The target was an MbtH family protein from Streptomyces.

Target sequence: MSTHPFEDRDGTYHVLVNAENQHSLWPTRITLPAGWEVALRDQSRDRCLEFIEKNWTDMRPKTLSTSSH

Starting antibody Fv (heavy chain H: and light chain L:, each numbered sequentially): VH: QVQLVQSGGEVKKPGASVKVSCKASGYTFRIYGISWVRQAPGQGLEWMGWIIPINGNTNYEQKFQGRVTMTTDTSTGTAYMELRSLTSDDTAVYYCARGMVPFLGVPFPSYDQVWGQGTTVTVSS VL: DIQLTQSPDSLAVSLGERATINCKSSQSLLYSPLNDNALAWYQQKPGQPPKLLIYWNSYRASGVPDRFSGSGSGTDFTLTISSLQAEDVAVYYCQQYYSTPLTFGGGTKVDIK

Structure prediction before any mutation:
């Protein structure tokens, strides 16, 4: 029984970003999904999570959030 | 060690509101989603909604839309769930739970690796 | 919304025997970017929060004994306890996280016969 690629503490990962400025951890051995770009390439899990914490910000105008009612 | 510690049980009257807190520790709070799940006595698990602390984005189950507000305080690492206009049908144990690391796709993220101990809310006249 | 139907509602199994719990989804849970099914299994004992057993249908969470396994694909999923132990008496839930709203199965109570 192996660990899922997203839960491997010793694995290597990318950080991906989409057009909505959403971020994702991504195992380096999995094919990149369409619509996402590499923002940080081939780093440790911890460094990728630190990158996400630092760089994922909500840049959208407040008026877009009013659609949720 | 990853921990979620919830506020104590509450007794409320119909029509009141309740706000349950969920204090997180042992991990990077901002980047993991928090789910809220409730369980009425003798019943199954019911997903209420989800919040990502990093930007405050929420997704509520439709039955709670308009009655629930989920928020976070990233400075203290605490998540909150407020449920308004309580009825006896809202009597349940309320759980917070932490999802997986940030992951693309919809929904994101959703299986819950770590759960709080639960907060019993009793709504009685 | 995706409905999950668990069967049976309850079962009694002798110690050391196999317990089999089914979860049927109203839609495919295959998440194509990973080629994994977006399904989890939880164990809940009285007075305790749920505990994650299986995620992505077939991966055991940390600390979960090898006797627990998940199988199936698409819409039909199975949790198997290969040799039931006394501490496995609990209610078991499946959950889909393919799309919002996230939904749980109705639960399966497992007892010792």
């Amino acid at each position: 029984m192996s660990t899922h690629p997203f839960e491997d503490r010793d694995g290597t990962y990318h950080v991906l970003v989409n057009a909505e400025n959403q971020h994702s951890l991504w195992p380096t051995r999995i094919t990149l999904p369409a619509g996402w770009e590499v923002a940080l390439r081939d780093q440790s899990r911890d460094r990728c999570l630190e990158f996400i914490e630092k760089n994922w910000t909500d840049m959208r105008p407040k008026t877009l959030s009013t659609s949720s009612h | 060690q990853v921990q979620l510690v919830q506020s104590g049980g509450e007794v409320k009257k119909p029509g009141a509101s309740v706000k349950v807190s969920c204090k997180a520790s042992g991990y990077t709070f901002r980047i993991y989603g928090i789910s809220w799940v409730r369980q009425a006595p003798g019943q199954g698990l019911e997903w209420m909604g989800w919040i990502i602390p990093i930007n405050g984005n929420t997704n509520y189950e439709q039955k709670f839309q308009g009655r629930v507000t989920m928020t976070t305080d990233t400075s203290t690492g605490t998540a909150y769930m407020e449920l308004r206009s309580l009825t006896s049908d809202d009597t349940a144990v309320y759980y917070c739970a932490r999802g997986m690391v940030p992951f693309l796709g919809v929904p994101f993220p959703s299986y819950d690796q770590v759960w709080g101990q639960g907060t019993t809310v009793t709504v009685s006249s | 919304d995706i409905q999950l139907t668990q069967s049976p509602d309850s079962l009694a199994v002798s110690l050391g025997e196999r317990a089999t719990i089914n979860c049927k989804s109203s839609q495919s849970l295959l998440y194509s970017p990973l080629n994994d099914n977006a399904l989890a299994w939880y164990q809940q004992k009285p007075g305790q929060p749920p505990k994650l057993l299986i995620y992505w249908n077939s991966y055991r969470a940390s600390g979960v004994p090898d006797r627990f396994s998940g199988s199936g694909s698409g819409t039909d999923f199975t949790l198997t306890i290969s040799s039931l132990q006394a501490e496995d008496v609990a209610v078991y839930y499946c959950q889909q996280y393919y799309s919002t709203p996230l939904t749980f199965g109705g639960g399966t109570k497992v007892d010792i016969k």

All structures and binding outcomes described here were computed, and none was measured.

## Candidate 1: heavy chain position 111

The mutation H:p.Tyr111Glu, in CDR-H3, had a large positive predicted effect relative to the starting design. The tyrosine had formed a hydrogen bond with target Glu7. The glutamate lay against the same residue, made a backbone hydrogen bond to it and added a salt bridge to target Arg9. That charge pairing may have outweighed the cost of placing two acidic side chains close together.

The interface also shifted elsewhere, so the salt bridge may not be the whole explanation. H:Asn55, H:Met100 and H:Phe103 gained contacts with target Trp56, Glu7 and Leu25, respectively. H:Pro102 lost its backbone hydrogen bond to target Leu25 and its contact with target Trp56, and H:Gln113 lost its hydrogen bond to target Glu7. This candidate became the best design so far.

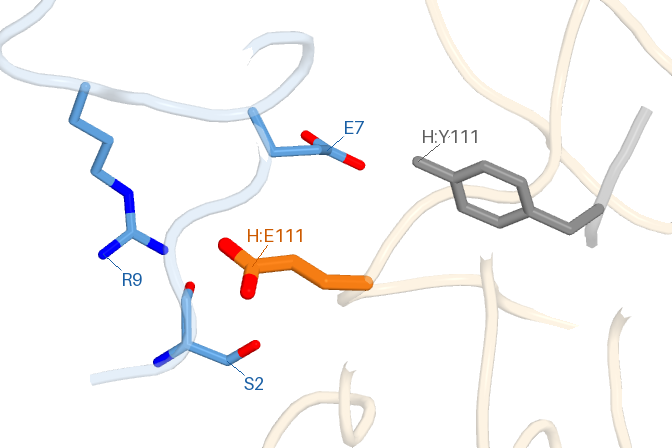
H:p.Tyr111Glu with the old binder laid onto the new pose, showing the old side chain in gray, the new one in orange and target Ser2, Glu7 and Arg9 in blue. Here and below, any dashes link polar atoms that lie close in one sampled model; the text goes by what most predictions agree on, which may be fewer bonds.

## Candidate 2: heavy chain position 104

With H:p.Leu104Ile in CDR-H3, the antibody was predicted to bind much more weakly than the best design so far. The leucine had nestled among target Trp26, Pro33 and Trp36 and made a backbone hydrogen bond to target Ser24. Isoleucine lost all of this and only grazed target Gln22, while neighboring H:Phe103 came away from target Pro27.

The two side chains are equal in size and both hydrophobic, but isoleucine branches closer to the backbone. That shape probably kept the loop from settling into this tryptophan-rich patch. Leucine was retained.

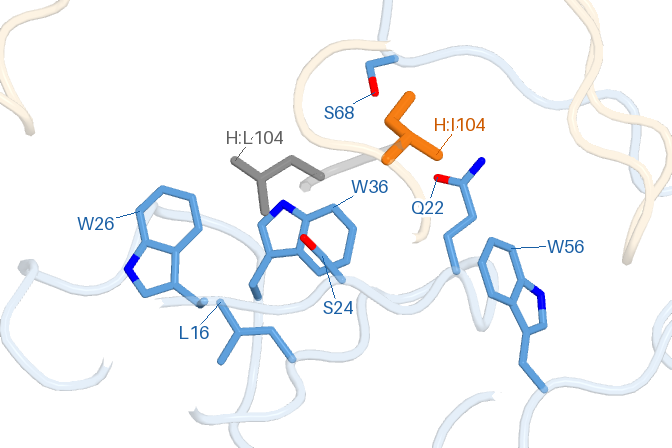
H:p.Leu104Ile, with target residues including Gln22, Ser24, Trp26 and Trp36.

## Candidate 3: light chain positions 31 and 60

Together, L:p.Tyr31Trp in CDR-L1 and L:p.Arg60Met in CDR-L2 were expected to enhance affinity. L:Tyr31 had only brushed target Phe6 and Trp26, whereas the larger tryptophan rested against target Phe6. L:Arg60 had lacked a consistent partner, and the methionine found one in target Met1.

Nearby, L:Tyr55 gained a hydrogen bond to target Glu7, and L:Trp56 replaced L:Asp36 as the hydrogen-bonding partner of target His4. H:Phe103 lost contact with target Pro27. Burying more nonpolar surface plausibly helped, although neither mutation can be credited separately. Both were carried forward.

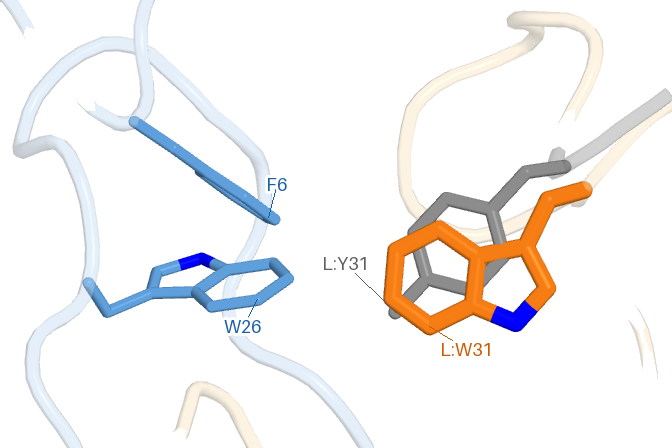
L:p.Tyr31Trp beside target Phe6 and Trp26.

## Candidate 4: heavy chain position 57

H:p.Asn57Glu, in CDR-H2, was predicted to be harmless but brought no clear gain. The asparagine had been at the very edge of contact with target Gln22, and the longer glutamate reached it with a hydrogen bond. A polar bond at the rim of an interface competes with water, which may explain why this one added so little. The mutation was not kept.

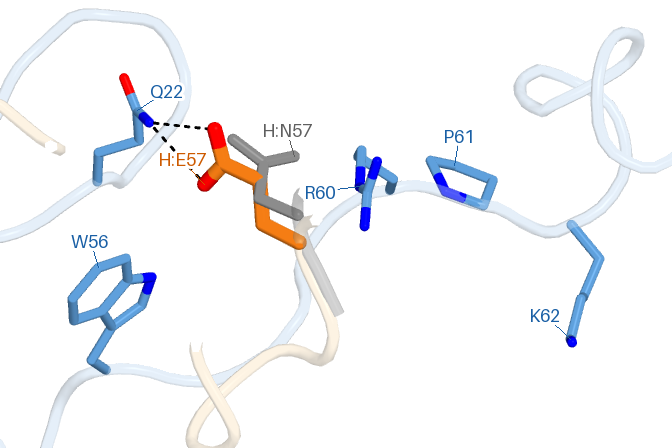
H:p.Asn57Glu with target Gln22, Trp56, Arg60, Pro61 and Lys62.

## Candidate 5: light chain positions 33 and 56

The predicted effect of combining L:p.Pro33Val in CDR-L1 with L:p.Trp56Ser in CDR-L2 was strongly negative. The proline had sat against target Trp26, while valine only skimmed target Ile30. Serine preserved the hydrogen bond to target His4 but lost the broad contact that the tryptophan ring had made with target His4 and Phe6.

L:Trp31 also left target Phe6, H:Glu111 lost its backbone hydrogen bond to target Glu7, and acidic H:Asp112 came close to that same glutamate. H:Pro102 recovered its contacts with target Leu25 and Trp56, evidently without compensating. Poorer packing around the target's aromatic residues is a likely cause, but the share due to each mutation is unknown. Both were discarded.

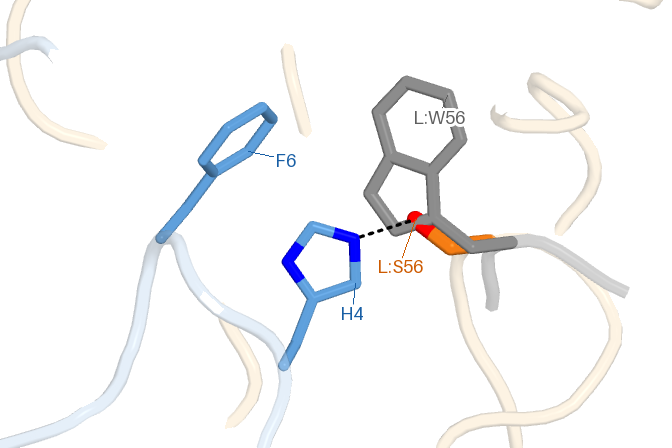
L:p.Trp56Ser next to target His4 and Phe6.

## Candidate 6: heavy chain position 57

Predicted binding stayed about the same with H:p.Asn57Thr. Like asparagine, the small polar threonine made only glancing contact with target Gln22, and elsewhere H:Ile31 slipped off target Leu49. Since asparagine, glutamate and threonine fared alike, this CDR-H2 position appeared to contribute little. The best design so far kept its asparagine.

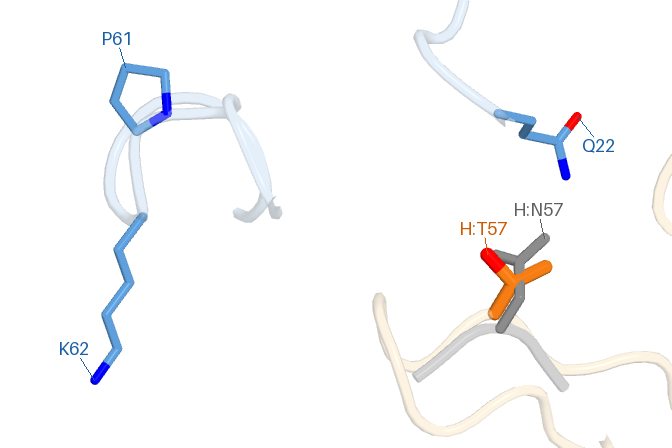
H:p.Asn57Thr with target Gln22, Pro61 and Lys62.

## Candidate 7: heavy chain position 103

The candidate carrying H:p.Phe103Val in CDR-H3 was predicted to bind more tightly. Phenylalanine had touched target Phe6, Tyr13, Leu25 and Trp26, and of these valine kept only Phe6 and Trp26. In the light chain, L:Asp36 regained its hydrogen bond to target His4, while L:Tyr55 lost its packing against target Glu7.

The contacts do not readily explain the gain. One possibility is that a compact hydrophobic side chain fitted between the target's rings with less strain. Valine became part of the best design so far.

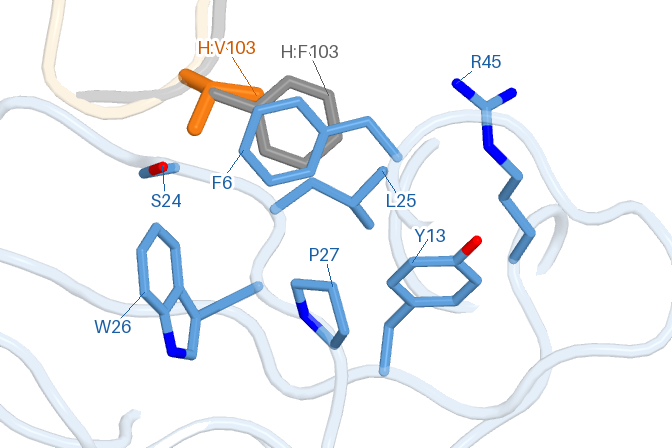
H:p.Phe103Val among target residues including Phe6, Tyr13, Leu25 and Trp26.

## Candidate 8: heavy chain position 28

H:p.Thr28Ile, in CDR-H1, had an essentially neutral predicted effect. Both side chains leaned on target Glu53, which lies in a helix, and H:Ile31 lost its contact with target Leu49. Extra hydrocarbon probably had little to gain beside a charged partner. Threonine stayed.

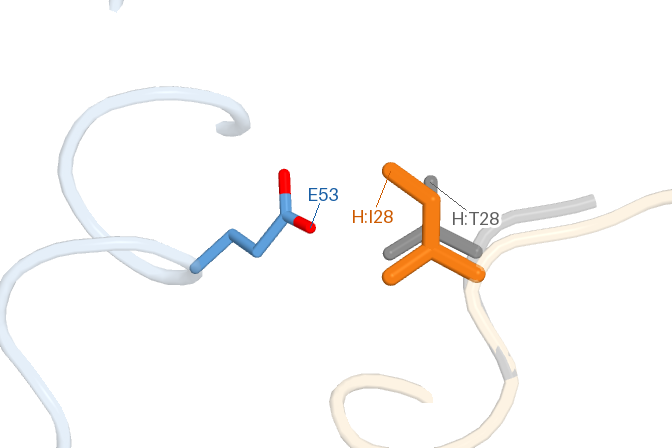
H:p.Thr28Ile beside target Glu53.

## Candidate 9: heavy chain position 102 and light chain position 59

Pairing H:p.Pro102Arg in CDR-H3 with L:p.Tyr59Ile in CDR-L2 was expected to reduce affinity greatly. The proline had made only marginal contact with target His23, Ser24 and Leu25, and arginine reached across to target Trp56. The tyrosine had lain along target Ser2, Thr3 and His4, but isoleucine found no stable contact.

The hydrogen bond from L:Asp36 to target His4 disappeared, L:Trp56 parted from target Phe6, and H:Asp112 approached the like-charged target Glu7. A looser hold on the target's N-terminus could account for the result, as could the loss of a proline that restrained CDR-H3. The pair did not separate these possibilities, and neither mutation was kept.

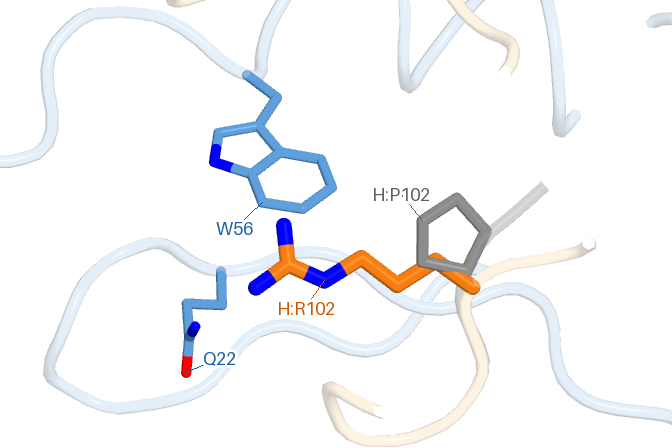
H:p.Pro102Arg with target Gln22 and Trp56.

## Candidate 10: light chain position 59

On its own, L:p.Tyr59Phe was expected to leave affinity about where it was. Phenylalanine covered target Ser2, Thr3 and His4 just as tyrosine had. This suggested that the flat ring supplied the contact and the hydroxyl was dispensable, consistent with the loss of that contact with isoleucine in candidate 9. The best design so far was unchanged.

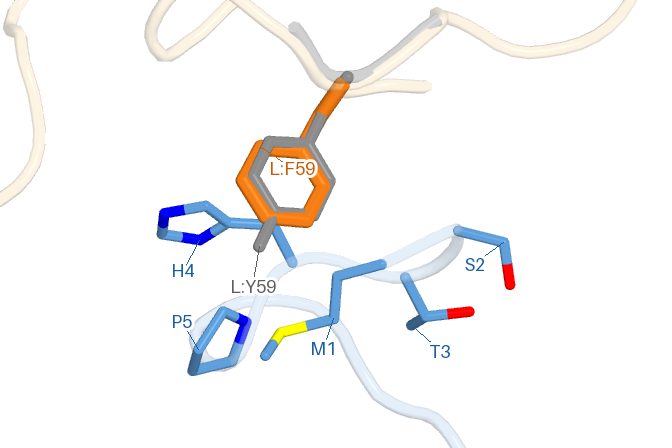
L:p.Tyr59Phe alongside target Met1 through Pro5.

## Candidate 11: light chain position 56

L:p.Trp56Tyr, in CDR-L2, was predicted to be harmful. Tyrosine still pressed against target His4 and Phe6, but the hydrogen bond to the histidine was gone. Serine in candidate 5 had shown the reverse pattern, keeping the bond and losing the packing. Tryptophan seemed to suit this site because it could supply both, and it was retained.

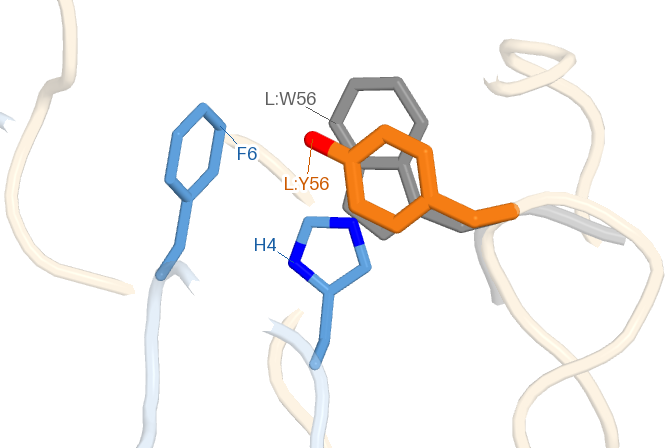
L:p.Trp56Tyr with target His4 and Phe6.

## Candidate 12: heavy chain position 28

No appreciable change in binding was predicted for H:p.Thr28Asn. Asparagine formed a hydrogen bond with target Glu53, where threonine had simply rested against it. Along with the isoleucine result, this suggested a tolerant CDR-H1 position at which polar and nonpolar contacts were worth about the same. The mutation was not carried forward.

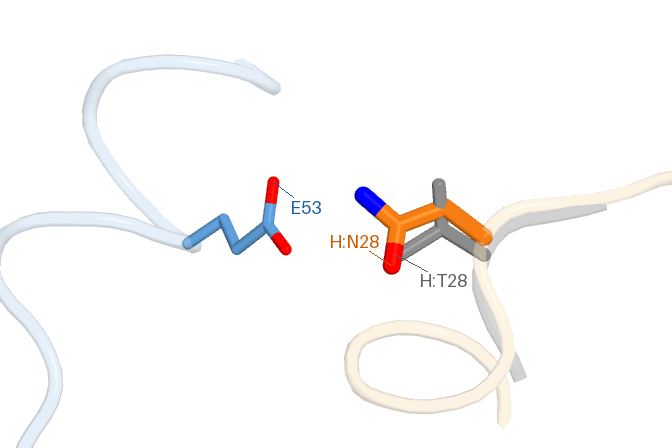
H:p.Thr28Asn next to target Glu53.

## Candidate 13: light chain position 36

For L:p.Asp36Tyr, in CDR-L1, the predicted effect was negative. The aspartate's hydrogen bond to target His4 gave way to a contact between the tyrosine and target Pro5. Across the interface, H:Ile31 moved from target Leu49 to Ile52, H:Asn55 lost target Trp56, and H:Phe108 lost target Phe6.

Candidate 3 had improved despite losing the same hydrogen bond, so that loss may be only part of the cause. The bulky ring may also have nudged the target away from its heavy chain contacts. Aspartate remained.

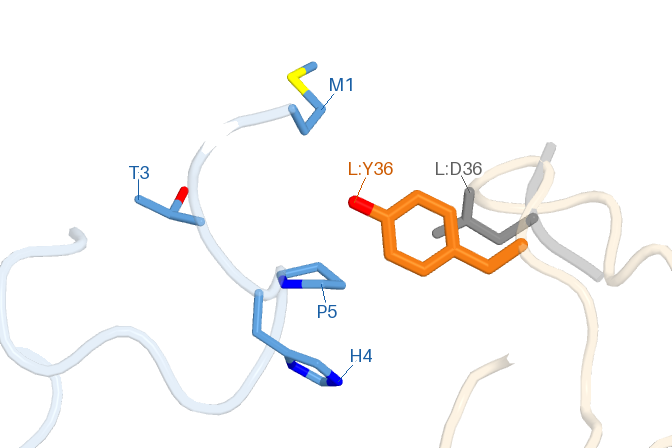
L:p.Asp36Tyr with target Met1, Thr3, His4 and Pro5.

## Candidate 14: heavy chain position 104 and light chain position 55

A candidate with both H:p.Leu104Trp in CDR-H3 and the framework mutation L:p.Tyr55Leu was predicted to bind far more weakly. Tryptophan made no lasting contact, giving up the leucine's place among target Trp26, Pro33 and Trp36 and its backbone hydrogen bond to target Ser24. L:Leu55 touched target Glu7 but had no hydroxyl to bond with it. Other contacts rearranged, with H:Met100 leaving target Glu7 and L:Tyr59 meeting it.

The tryptophan was probably too large for a site that had already appeared sensitive to shape in candidate 2, although the lost light chain hydrogen bond may also have mattered. Both mutations were dropped.

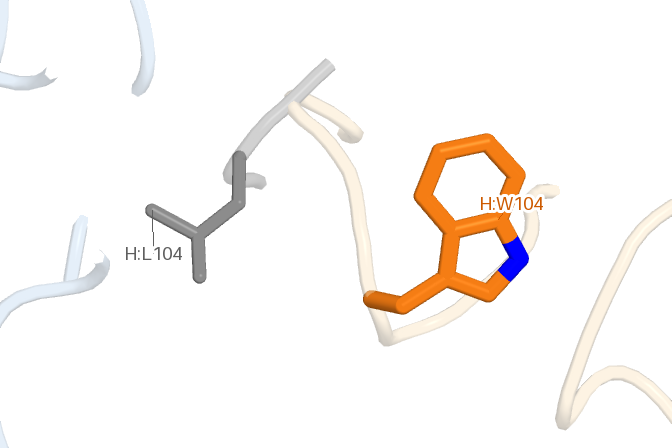
H:p.Leu104Trp with the old binder laid onto the new pose and no target residue near enough to be drawn.

## Candidate 15: heavy chain position 105

H:p.Gly105Ser, in CDR-H3, was expected to reduce affinity. Glycine had only faintly touched target Gln22 and Trp36, and serine added a hydrogen bond to that glutamine, so the contacts do not account for the result. Glycine can adopt backbone angles that are costly for other residues, and the loop may have needed that freedom next to H:Leu104. Glycine was kept.

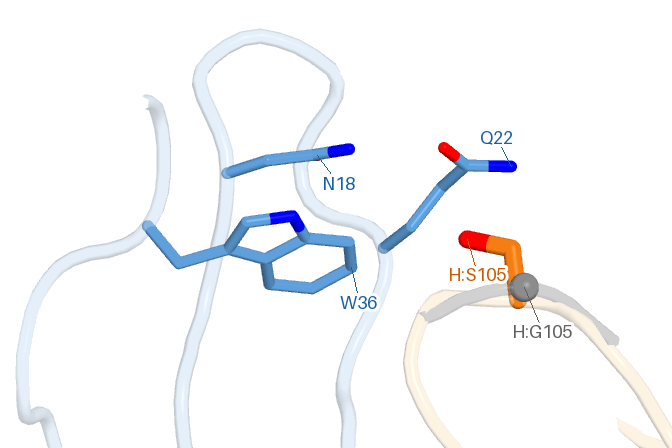
H:p.Gly105Ser with target Asn18, Gln22 and Trp36.

## The best design overall

Candidate 7 was the best design, carrying H:p.Phe103Val, H:p.Tyr111Glu, L:p.Tyr31Trp and L:p.Arg60Met. It was predicted to bind much more tightly than the starting antibody, and its interface was modeled with confidence.

Final sequence: VH: QVQLVQSGGEVKKPGASVKVSCKASGYTFRIYGISWVRQAPGQGLEWMGWIIPINGNTNYEQKFQGRVTMTTDTSTGTAYMELRSLTSDDTAVYYCARGMVPVLGVPFPSEDQVWGQGTTVTVSS VL: DIQLTQSPDSLAVSLGERATINCKSSQSLLWSPLNDNALAWYQQKPGQPPKLLIYWNSYMASGVPDRFSGSGSGTDFTLTISSLQAEDVAVYYCQQYYSTPLTFGGGTKVDIK

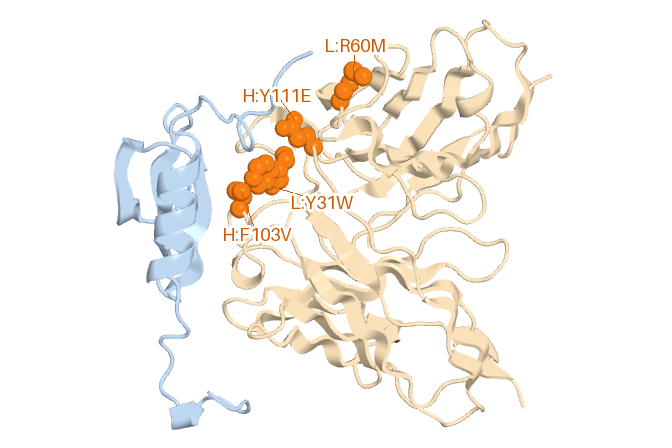
The whole final complex, with the target in pale blue, the binder in pale orange and the side chains that differ from the start as orange spheres.

## What the predictions favored

In CDR-H3, the predictions favored hydrophobic side chains of a particular shape: leucine at H:104 against target Trp26, Pro33 and Trp36, and compact valine at H:103 against target Phe6 and Trp26, with glycine at H:105. Glutamate at H:111, beside target Glu7, gave the largest predicted gain. Its backbone hydrogen bond persisted in the final model, although its salt bridge to target Arg9 was no longer among the contacts.

Around the target's N-terminus, the favored residues were tryptophan at L:56 and aspartate at L:36, both bonded to target His4. An aromatic ring at L:59 covered target Ser2 through His4, with tyrosine and phenylalanine serving about equally. Support for L:Trp31, L:Met60, L:Pro33, L:Tyr55 and H:Pro102 was less certain because it came only from paired mutations.

The predictions argued against changing the shape of H:Leu104, shrinking L:Trp56 or putting a bulky ring at L:36. Positions H:28 and H:57 tolerated the substitutions tried without benefiting from them, and new hydrogen bonds to target Gln22 or Glu53 brought no predicted gain.